# Side-chain changes in a minibinder against HigA

The target is the bacterial killer suppression protein HigA.

Target sequence: MDIVFESSKFEEECNNQRLLVKNHGADRAKRIRKRLDHLRYYANVLEDMRNLPGRCHELIHDRAGQLALDLDHPYRLIFEPADESIPTKSDGGLDWNQVTAVRIIGVENYHGK

Starting binder sequence: MEEIIKELEELLKEIKNGKDVVEVYKKLIKLAKKIKTLKEVQKAVKVHDELFDVVDNQKIDEEKAKELKKLKKELFKELREAFSQ

This is the structural model for those sequences.
């Protein structure tokens, strides 16, 4: 599916493996690259991510509207739908079958701080 | 279905036993062209993720790196088409 980056700095890191490893460590950088490959090249829509590693799920509370993919514990890759109109189901929930673009926000420690 | 899954599982064993990564990519691409079920797609992605780890840990010369880049691109095409079903 289509990927855009919220941060130019993080986009530069993801396009430069040496820089990505420097800033995140080898294991985390490898997982970031796998998750981005899955989003960019394997998934046609967000729903396909349910069938891929990383436990793709929606965040709640103060992070509602964002999604996470697991990296090395306790880190996660955070992203959000980037479609012009956010697709919803009749119950108001996000329609994963109609999300065709995502915006990558960054890497976060699960401890949140 | 079972036949492709068994071949994918055998390929995982070959990766863990140190089989040449170029040969593994070629076999995985051949299997990916035959994939028809979601279960088969999921297994193939797991095989590719394991192969990714092995390749990332190797020191690879420029000629081999170019070949692996081509094979990776072809595999992405095949698996993306399989997800479209």
């Amino acid at each position: 599916m289509d990927i855009v980056f919220e941060s130019s700095k993080f986009e530069e890191e993801c396009n430069n493996q040496r820089l990505l490893v420097k800033n995140h460590g080898a294991d985390r950088a490898k997982r970031i690259r796998k998750r981005l490959d899955h989003l960019r090249y394997y998934a046609n829509v967000l729903e396909d991510m349910r069938n891929l590693p990383g436990r793709c799920h929606e965040l709640i509370h103060d992070r509602a509207g964002q999604l996470a993919l697991d990296l090395d514990h306790p880190y996660r890759l955070i992203f959000e739908p980037a479609d012009e109109s956010i697709p919803t189901k009749s119950d108001g929930g996000l329609d994963w079958n109609q999300v065709t673009a995502v915006r990558i926000i960054g890497v976060e420690n699960y401890h949140g701080k | 279905m079972e036949e492709i899954i068994k071949e994918l599982e055998e390929l995982l064993k070959e990766i863990k036993n140190g089989k040449d990564v170029v040969e593994v990519y070629k076999k995985l691409i051949k299997l990916a062209k035959k994939i028809k079920t979601l279960k088969e797609v999921q297994k193939a992605v797991k095989v590719h993720d394991e192969l990714f780890d092995v390749v990332d840990n190797q020191k690879i010369d420029e000629e081999k790196a170019k070949e692996l880049k081509k094979l990776k691109k072809e595999l992405f095409k095949e698996l993306r088409e399989a997800f479209s079903q």

All structures and binding outcomes described here come from computational prediction, and none has been measured experimentally.

## Variant 1: Gln42→Asn and Asp56→Ile

Changing binder Gln42 to Asn and Asp56 to Ile gives a predicted loss against the starting design, which serves as the first template. Gln42, in helix 3, only grazes target Asn51, whereas the loop residue Asp56 hydrogen-bonds to target Gln17 and forms salt bridges with Lys30 and Arg33. Isoleucine can supply neither kind of bond, which may contribute to the loss. However, the variant has no reliably placed complex, and the two changes cannot be separated.

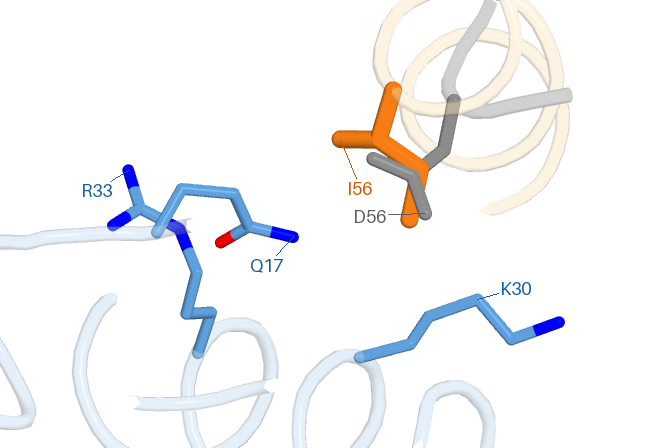
Binder Asp56→Ile is shown near target Gln17, Lys30 and Arg33, with the old side chain in gray, the new one in orange and target residues in blue. Each close-up shows one of several predicted models, with close polar atoms joined by dashes; a bond that most other predictions lack is treated as absent in the text.

## Variant 2: Arg80→Ala and Phe83→Tyr

The calculation disfavors Arg80→Ala combined with Phe83→Tyr. In the template, Arg80 of helix 4 lies against target Tyr41 and Asn44 and hydrogen-bonds to Asn44 and the backbone of Arg40. Phe83, in the following loop, rests on target Asp48, Asn51 and Leu52. Alanine removes the arginine's reach and hydrogen-bond donors, while tyrosine adds a hydroxyl that may need a partner. Either could be responsible, and the binding mode is uncertain.

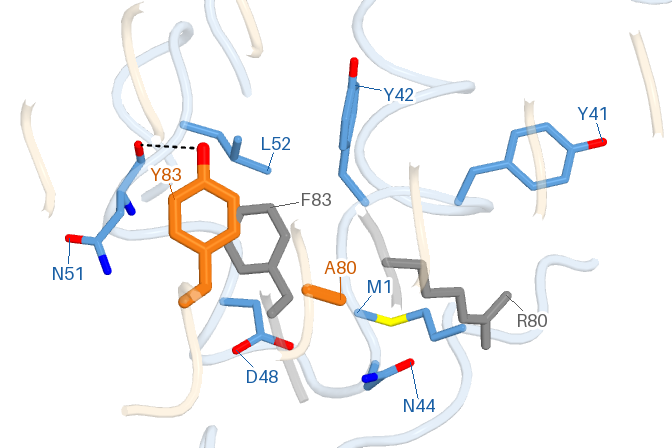
Binder Arg80→Ala and Phe83→Tyr are shown with target residues including Tyr41, Asn44, Asn51 and Leu52.

## Variant 3: Phe76→Tyr

Phe76→Tyr, in helix 4, is predicted to be beneficial. The ring keeps its packing against target Asp37, Tyr41 and Tyr42 and gains a hydrogen bond to Asp37. Binder Asp53 also acquires a salt bridge with target Lys30. Tyrosine plausibly suits this site because it offers an aromatic face to the target's tyrosines and a hydroxyl to the neighboring carboxylate. This variant becomes the template.

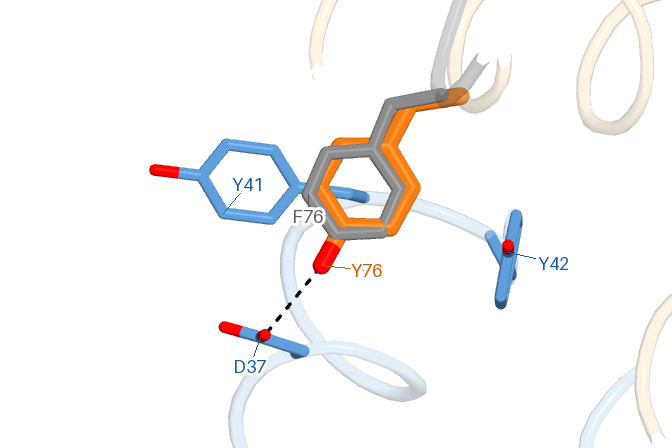
Binder Phe76→Tyr is shown with target Asp37, Tyr41 and Tyr42.

## Variant 4: Glu2→Lys, Leu38→Met, Asn57→Trp and Gln58→Ile

With Glu2→Lys, Leu38→Met, Asn57→Trp and Gln58→Ile, the binder is superior by the score. Position 2 stays off the interface, and Met38 in helix 3 lies against target Asn51 as leucine did. The clearer differences are in the loop after helix 3. Asn57 only brushes target Lys30 and Gln58 has no lasting contact, but Trp57 packs against target Gln17 and Arg33, and Ile58 against Arg18 and Val21.

Binder Val41 and Val45 also gain packing on target Tyr42 and His38, respectively, while Asp56 gives up its bonds to Gln17 and Arg33. The added nonpolar surface in the loop may outweigh the lost polar contacts, although no change is isolated. All four are carried forward.

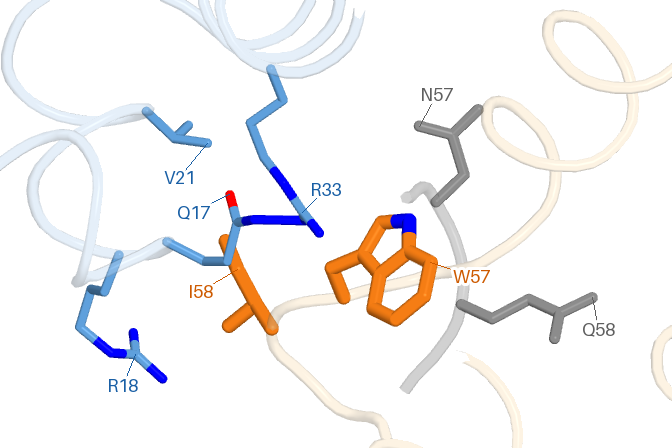
Binder Asn57→Trp and Gln58→Ile are shown with target Gln17, Arg18, Val21 and Arg33, with the old binder superimposed on the new pose.

## Variant 5: Val45→Ala and Phe52→Tyr

A large predicted loss follows Val45→Ala and Phe52→Tyr, both in helix 3. Val45 packs against target His38 and Leu52, whereas alanine scarcely reaches Leu52. Tyr52 retains the phenylalanine's contacts with target Lys30, Arg33 and Lys34, but binder Trp57 comes away from Arg33. Poorer filling at position 45 and a poorly accommodated hydroxyl at 52 are both possible causes. The template is retained.

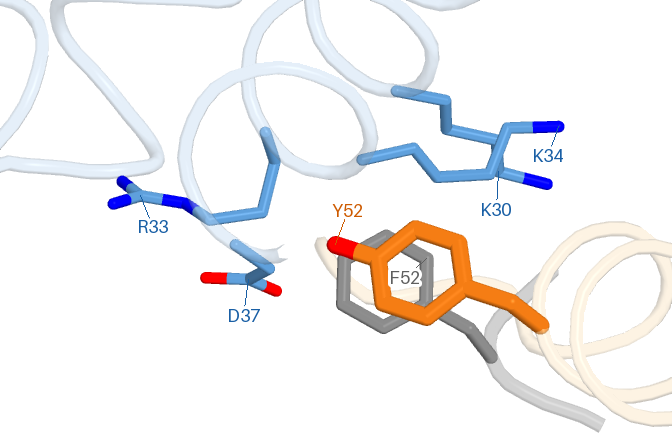
Binder Phe52→Tyr is shown with target Lys30, Arg33, Lys34 and Asp37.

## Variant 6: His48→Gly

His48→Gly, in helix 3, is predicted to be harmful. Neither residue makes a lasting target contact in this background, so the effect appears indirect. Binder Phe52 loses its packing on target Lys30 and Lys34, and Trp57 loses Arg33. New polar contacts from binder Asp49, Asp53 and Arg80 apparently do not compensate. Glycine may loosen the helix that presents Phe52, and the change is not adopted here.

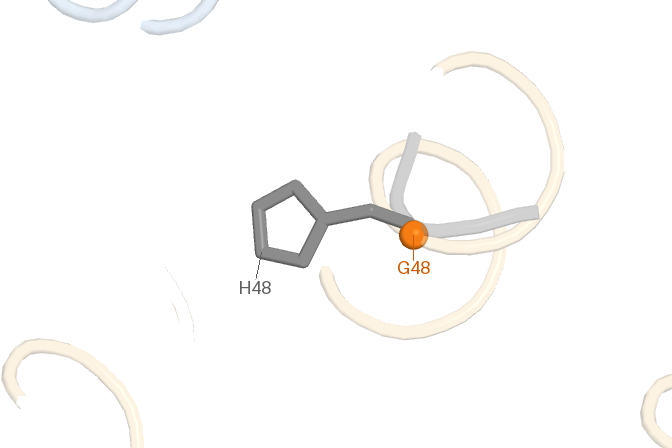
Binder His48→Gly is shown, with no target residue close enough to be drawn.

## Variant 7: Val41→Tyr

The calculation strongly disfavors binder Val41→Tyr. This helix 3 valine sits against target Tyr42, while the replacement ring contacts target Leu52 instead. Binder Val45, Lys72 and Lys73 lose their packing on target His38, Asp37 and Tyr41, respectively. Although hydrogen bonds appear elsewhere, the pattern suggests that the ring is too bulky to let helices 3 and 4 sit closely on the target. Valine is kept.

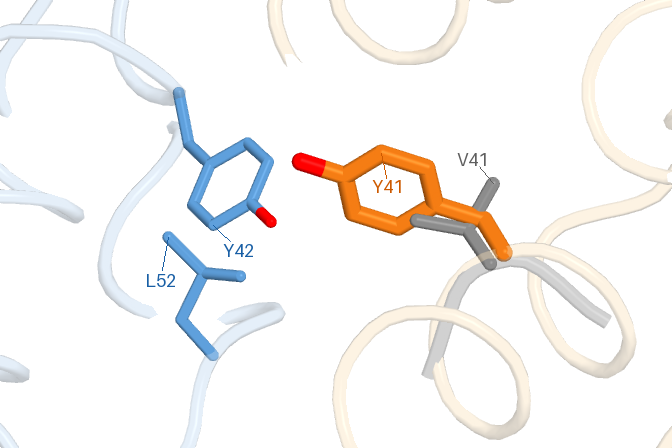
Binder Val41→Tyr is shown with target Tyr42 and Leu52.

## Variant 8: His48→Gly and Val55→Ile

Pairing His48→Gly with Val55→Ile yields a predicted gain. Neither position contacts the target persistently, before or after. Binder Asp49 gains a hydrogen bond to target His38, as it does in variant 6, and Tyr76 loses its packing on Asp37. This time, Phe52 and Trp57 keep their contacts.

Since the two variants differ only at position 55, isoleucine accounts for the better result in the Gly48 background. It may steady the loop leading to Trp57, although the contacts do not establish a mechanism. Both changes enter the template.

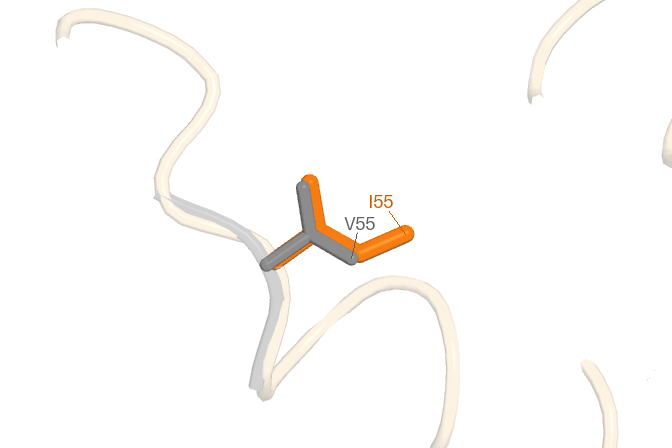
Binder Val55→Ile is shown, with no target residue near enough to appear.

## Variant 9: Phe52→Ala and Glu81→Lys

Phe52→Ala with Glu81→Lys is far inferior by the score. Position 81, in helix 4, has no stable target contact with either charge. Phe52 lies across target Lys30, Arg33 and Lys34, whose long side chains offer hydrocarbon surface beneath their charged tips, but alanine only skims Arg33. Binder Trp57 and Ile58 also lose packing on target Arg33 and Gln17, respectively. Removal of the ring is the likelier cause, though it is not tested alone.

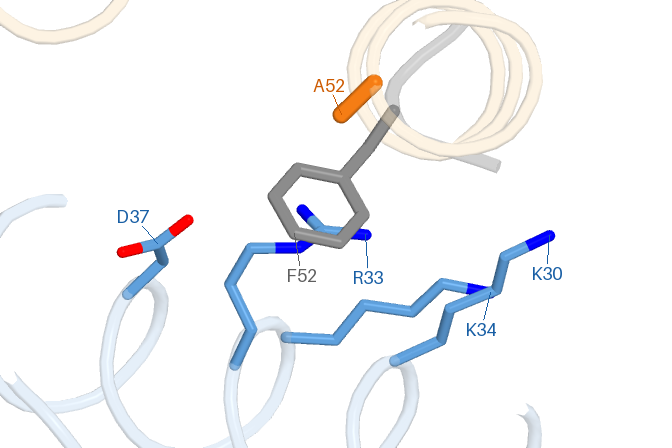
Binder Phe52→Ala is shown with target Lys30, Arg33, Lys34 and Asp37.

## Variant 10: Gln42→Thr, Trp57→Gln, Ile58→Tyr and Lys72→Asn

Combining Gln42→Thr, Trp57→Gln, Ile58→Tyr and Lys72→Asn is predicted to be highly deleterious. In the template, binder Gln42 hydrogen-bonds to the backbone of target Asn51, and Trp57 and Ile58 together cover target Gln17, Arg18, Val21 and Arg33. Lys72, in helix 4, forms a salt bridge with target Asp37 despite lying near the like-charged Arg33. The changes shorten a hydrogen-bonding side chain, reshape the nonpolar loop and remove a complementary charge. No dependable pose emerges, so their individual effects are unknown.

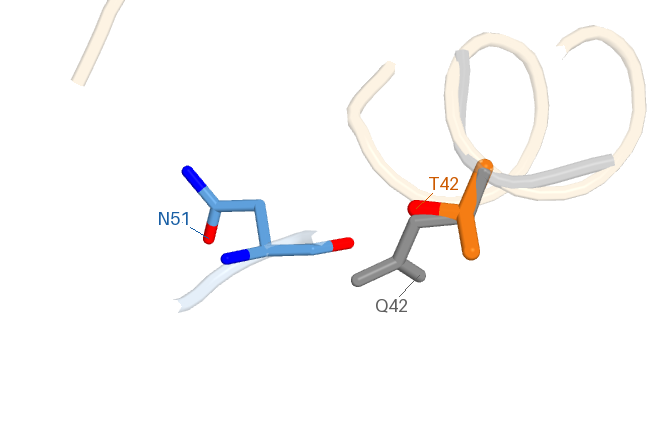
Binder Gln42→Thr is shown near target Asn51, with the variant superimposed on the template's pose.

## Variant 11: Asp49→Tyr, Phe52→Gly and Tyr76→Met

Asp49→Tyr, Phe52→Gly and Tyr76→Met together produce a large predicted loss. Asp49, in helix 3, normally lies against target Lys34 and hydrogen-bonds to His38. Phe52 covers the target's basic patch, and Tyr76 meets target His38, Tyr41 and Tyr42. The variant puts a bulky ring in place of a small acid and removes both established aromatic contacts. Any of these could disrupt the fit, and the complex cannot be modeled with confidence.

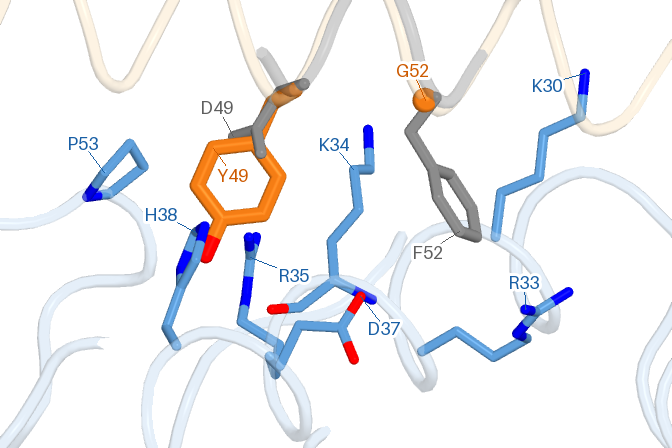
Binder Asp49→Tyr and Phe52→Gly are shown near target Lys30, Arg33, Lys34 and His38, with the variant overlaid on the template's pose.

## Variant 12: Phe83→Leu

On its own, Phe83→Leu is disfavored by the calculation. This residue near the binder's C-terminus no longer has a persistent target contact in the template, and leucine makes none either. The distant binder Trp57 loses its packing on target Arg33, but the contacts do not explain how the two positions are linked. The template is unchanged.

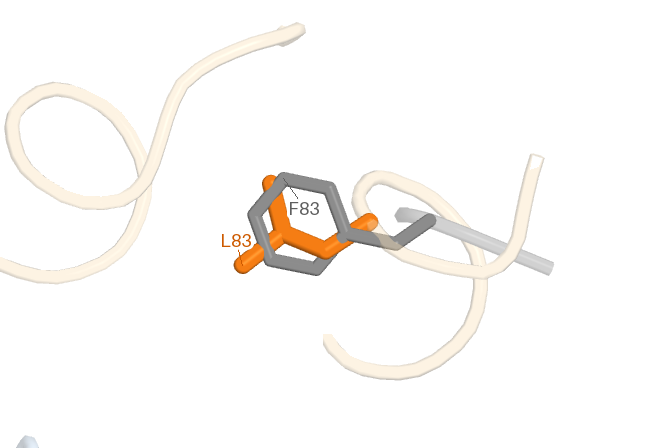
Binder Phe83→Leu is shown, with no target residue within drawing range.

## Variant 13: Met38→Leu, Trp57→Asp and Tyr76→His

The set Met38→Leu, Trp57→Asp and Tyr76→His is predicted to be very harmful. Leu38 preserves the contact with target Asn51. Asp57, however, only grazes target Lys30 where tryptophan covered Gln17 and Arg33, and His76 keeps target Tyr41 and Tyr42 but loses His38. The binder shifts, and its Phe52 comes away from target Lys30 and Arg33. Binder Asp53 and Asp56 gain salt bridges to Arg33, which appear to be a poor substitute for the lost packing.

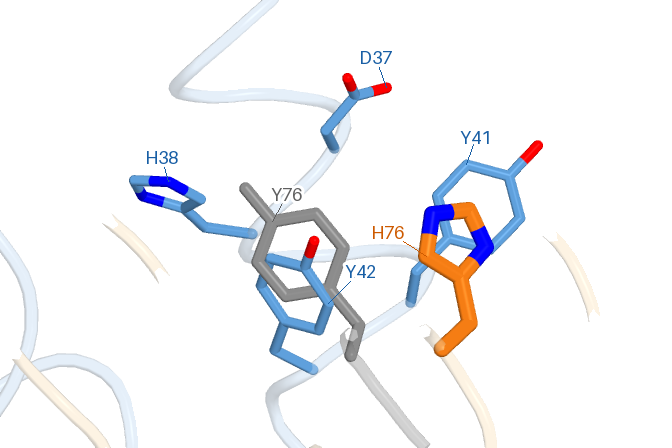
Binder Tyr76→His is shown with target Asp37, His38, Tyr41 and Tyr42.

## Variant 14: Val24→Ile, Lys66→Glu and Phe83→Leu

Val24→Ile, Lys66→Glu and Phe83→Leu are predicted to be helpful as a group. None of these positions, in helix 2, helix 4 and the terminal loop, makes a lasting target contact. Binder Tyr76 regains its packing on target Asp37, and Trp57 stays on Arg33. Because Leu83 alone is disfavored on the same template, the gain depends on Ile24, Glu66 or both, perhaps through internal packing or overall charge. All three changes are carried forward.

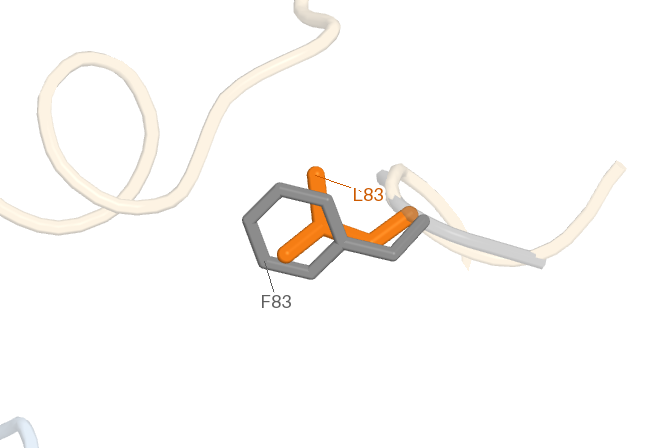
Binder Phe83→Leu is shown, with no target residue close enough to include.

## Variant 15: Tyr76→His

As a single change, Tyr76→His gives a large predicted loss. The smaller, more polar ring still meets target Tyr41 and Tyr42 but no longer packs against Asp37 or His38. As in variant 13, the pose shifts, binder Val41 leaves target Tyr42, and Phe52 leaves Lys30 and Arg33. Histidine is thus sufficient to cause this rearrangement, suggesting that the larger ring helps set the position of the whole binder. Tyr76 is retained.

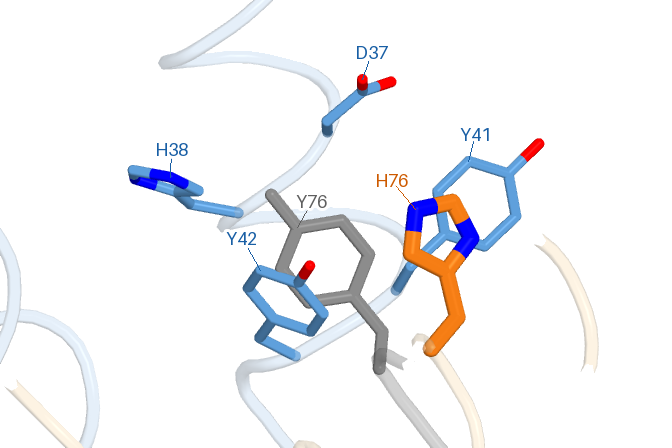
Binder Tyr76→His is shown beside target Asp37, His38, Tyr41 and Tyr42.

## Variant 16: Arg80→Lys

Arg80→Lys is much inferior by the score. Both side chains pack against target Tyr42 and Asn44, but lysine exchanges the arginine's hydrogen bond to the backbone of target Tyr41 for one to Asn44. Binder Val45 also loses contact with target His38. Since the charge is conserved, the site probably depends on arginine's reach and its flat, hydrogen-bonding guanidinium group. Arginine stays.

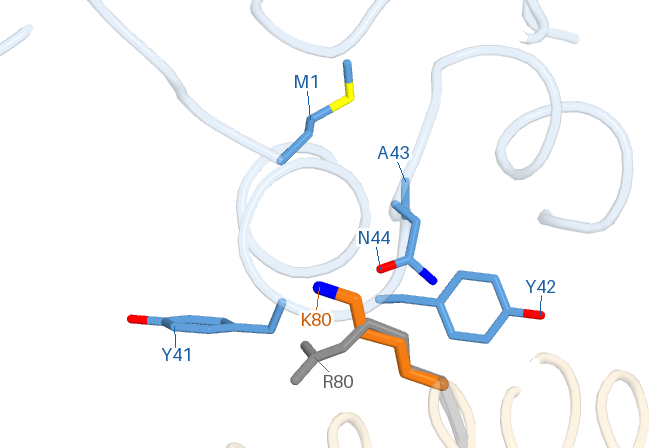
Binder Arg80→Lys is shown with target residues including Tyr41, Tyr42, Ala43 and Asn44.

## Final design

Variant 14 is the best design overall, with a confidently modeled interface and a large predicted gain over the start. It carries Glu2→Lys, Val24→Ile, Leu38→Met, His48→Gly, Val55→Ile, Asn57→Trp, Gln58→Ile, Lys66→Glu, Phe76→Tyr and Phe83→Leu.

Final binder sequence: MKEIIKELEELLKEIKNGKDVVEIYKKLIKLAKKIKTMKEVQKAVKVGDELFDVIDWIKIDEEKAEELKKLKKELYKELREALSQ

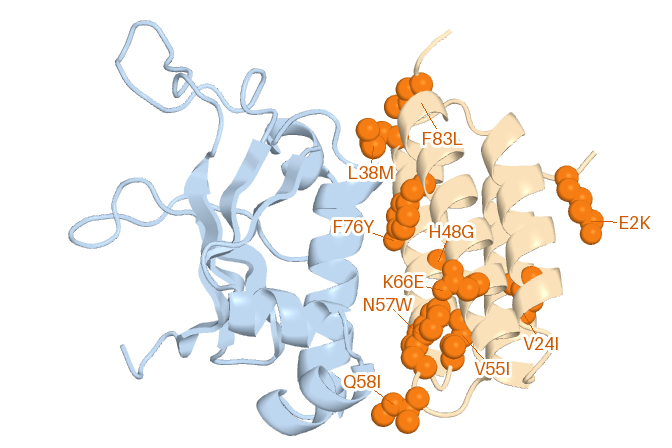
The final complex is shown with the target in pale blue, the binder in pale orange and the side chains that differ from the start as orange spheres.

## What the predictions favor for HigA

Around target Asp37, His38, Tyr41 and Tyr42, the predictions favor tyrosine at binder position 76, arginine at 80 and a compact nonpolar residue at 41. Single changes support each of these choices. Binder Val45, Lys73 and Leu79 complete the packing in this region.

Evidence for the remaining sites comes from combined changes. It favors phenylalanine at binder position 52 across target Lys30, Arg33 and Lys34, with a large aromatic at 57 and a branched hydrophobe at 58 extending the interface toward target Gln17, Arg18 and Val21. The final model also pairs binder Asp49 with target His38, Asp53 with Lys34, Lys72 with Asp37 and Gln42 with the Asn51 backbone.

The calculations argue against histidine at binder position 76, lysine at 80 and a bulky ring at 41. Variants that shrink the side chains at 45, 52 or 57 also fare poorly, even when new salt bridges form. Changes away from the interface, such as those at 48 and 83, are best judged together with the changes that accompany them.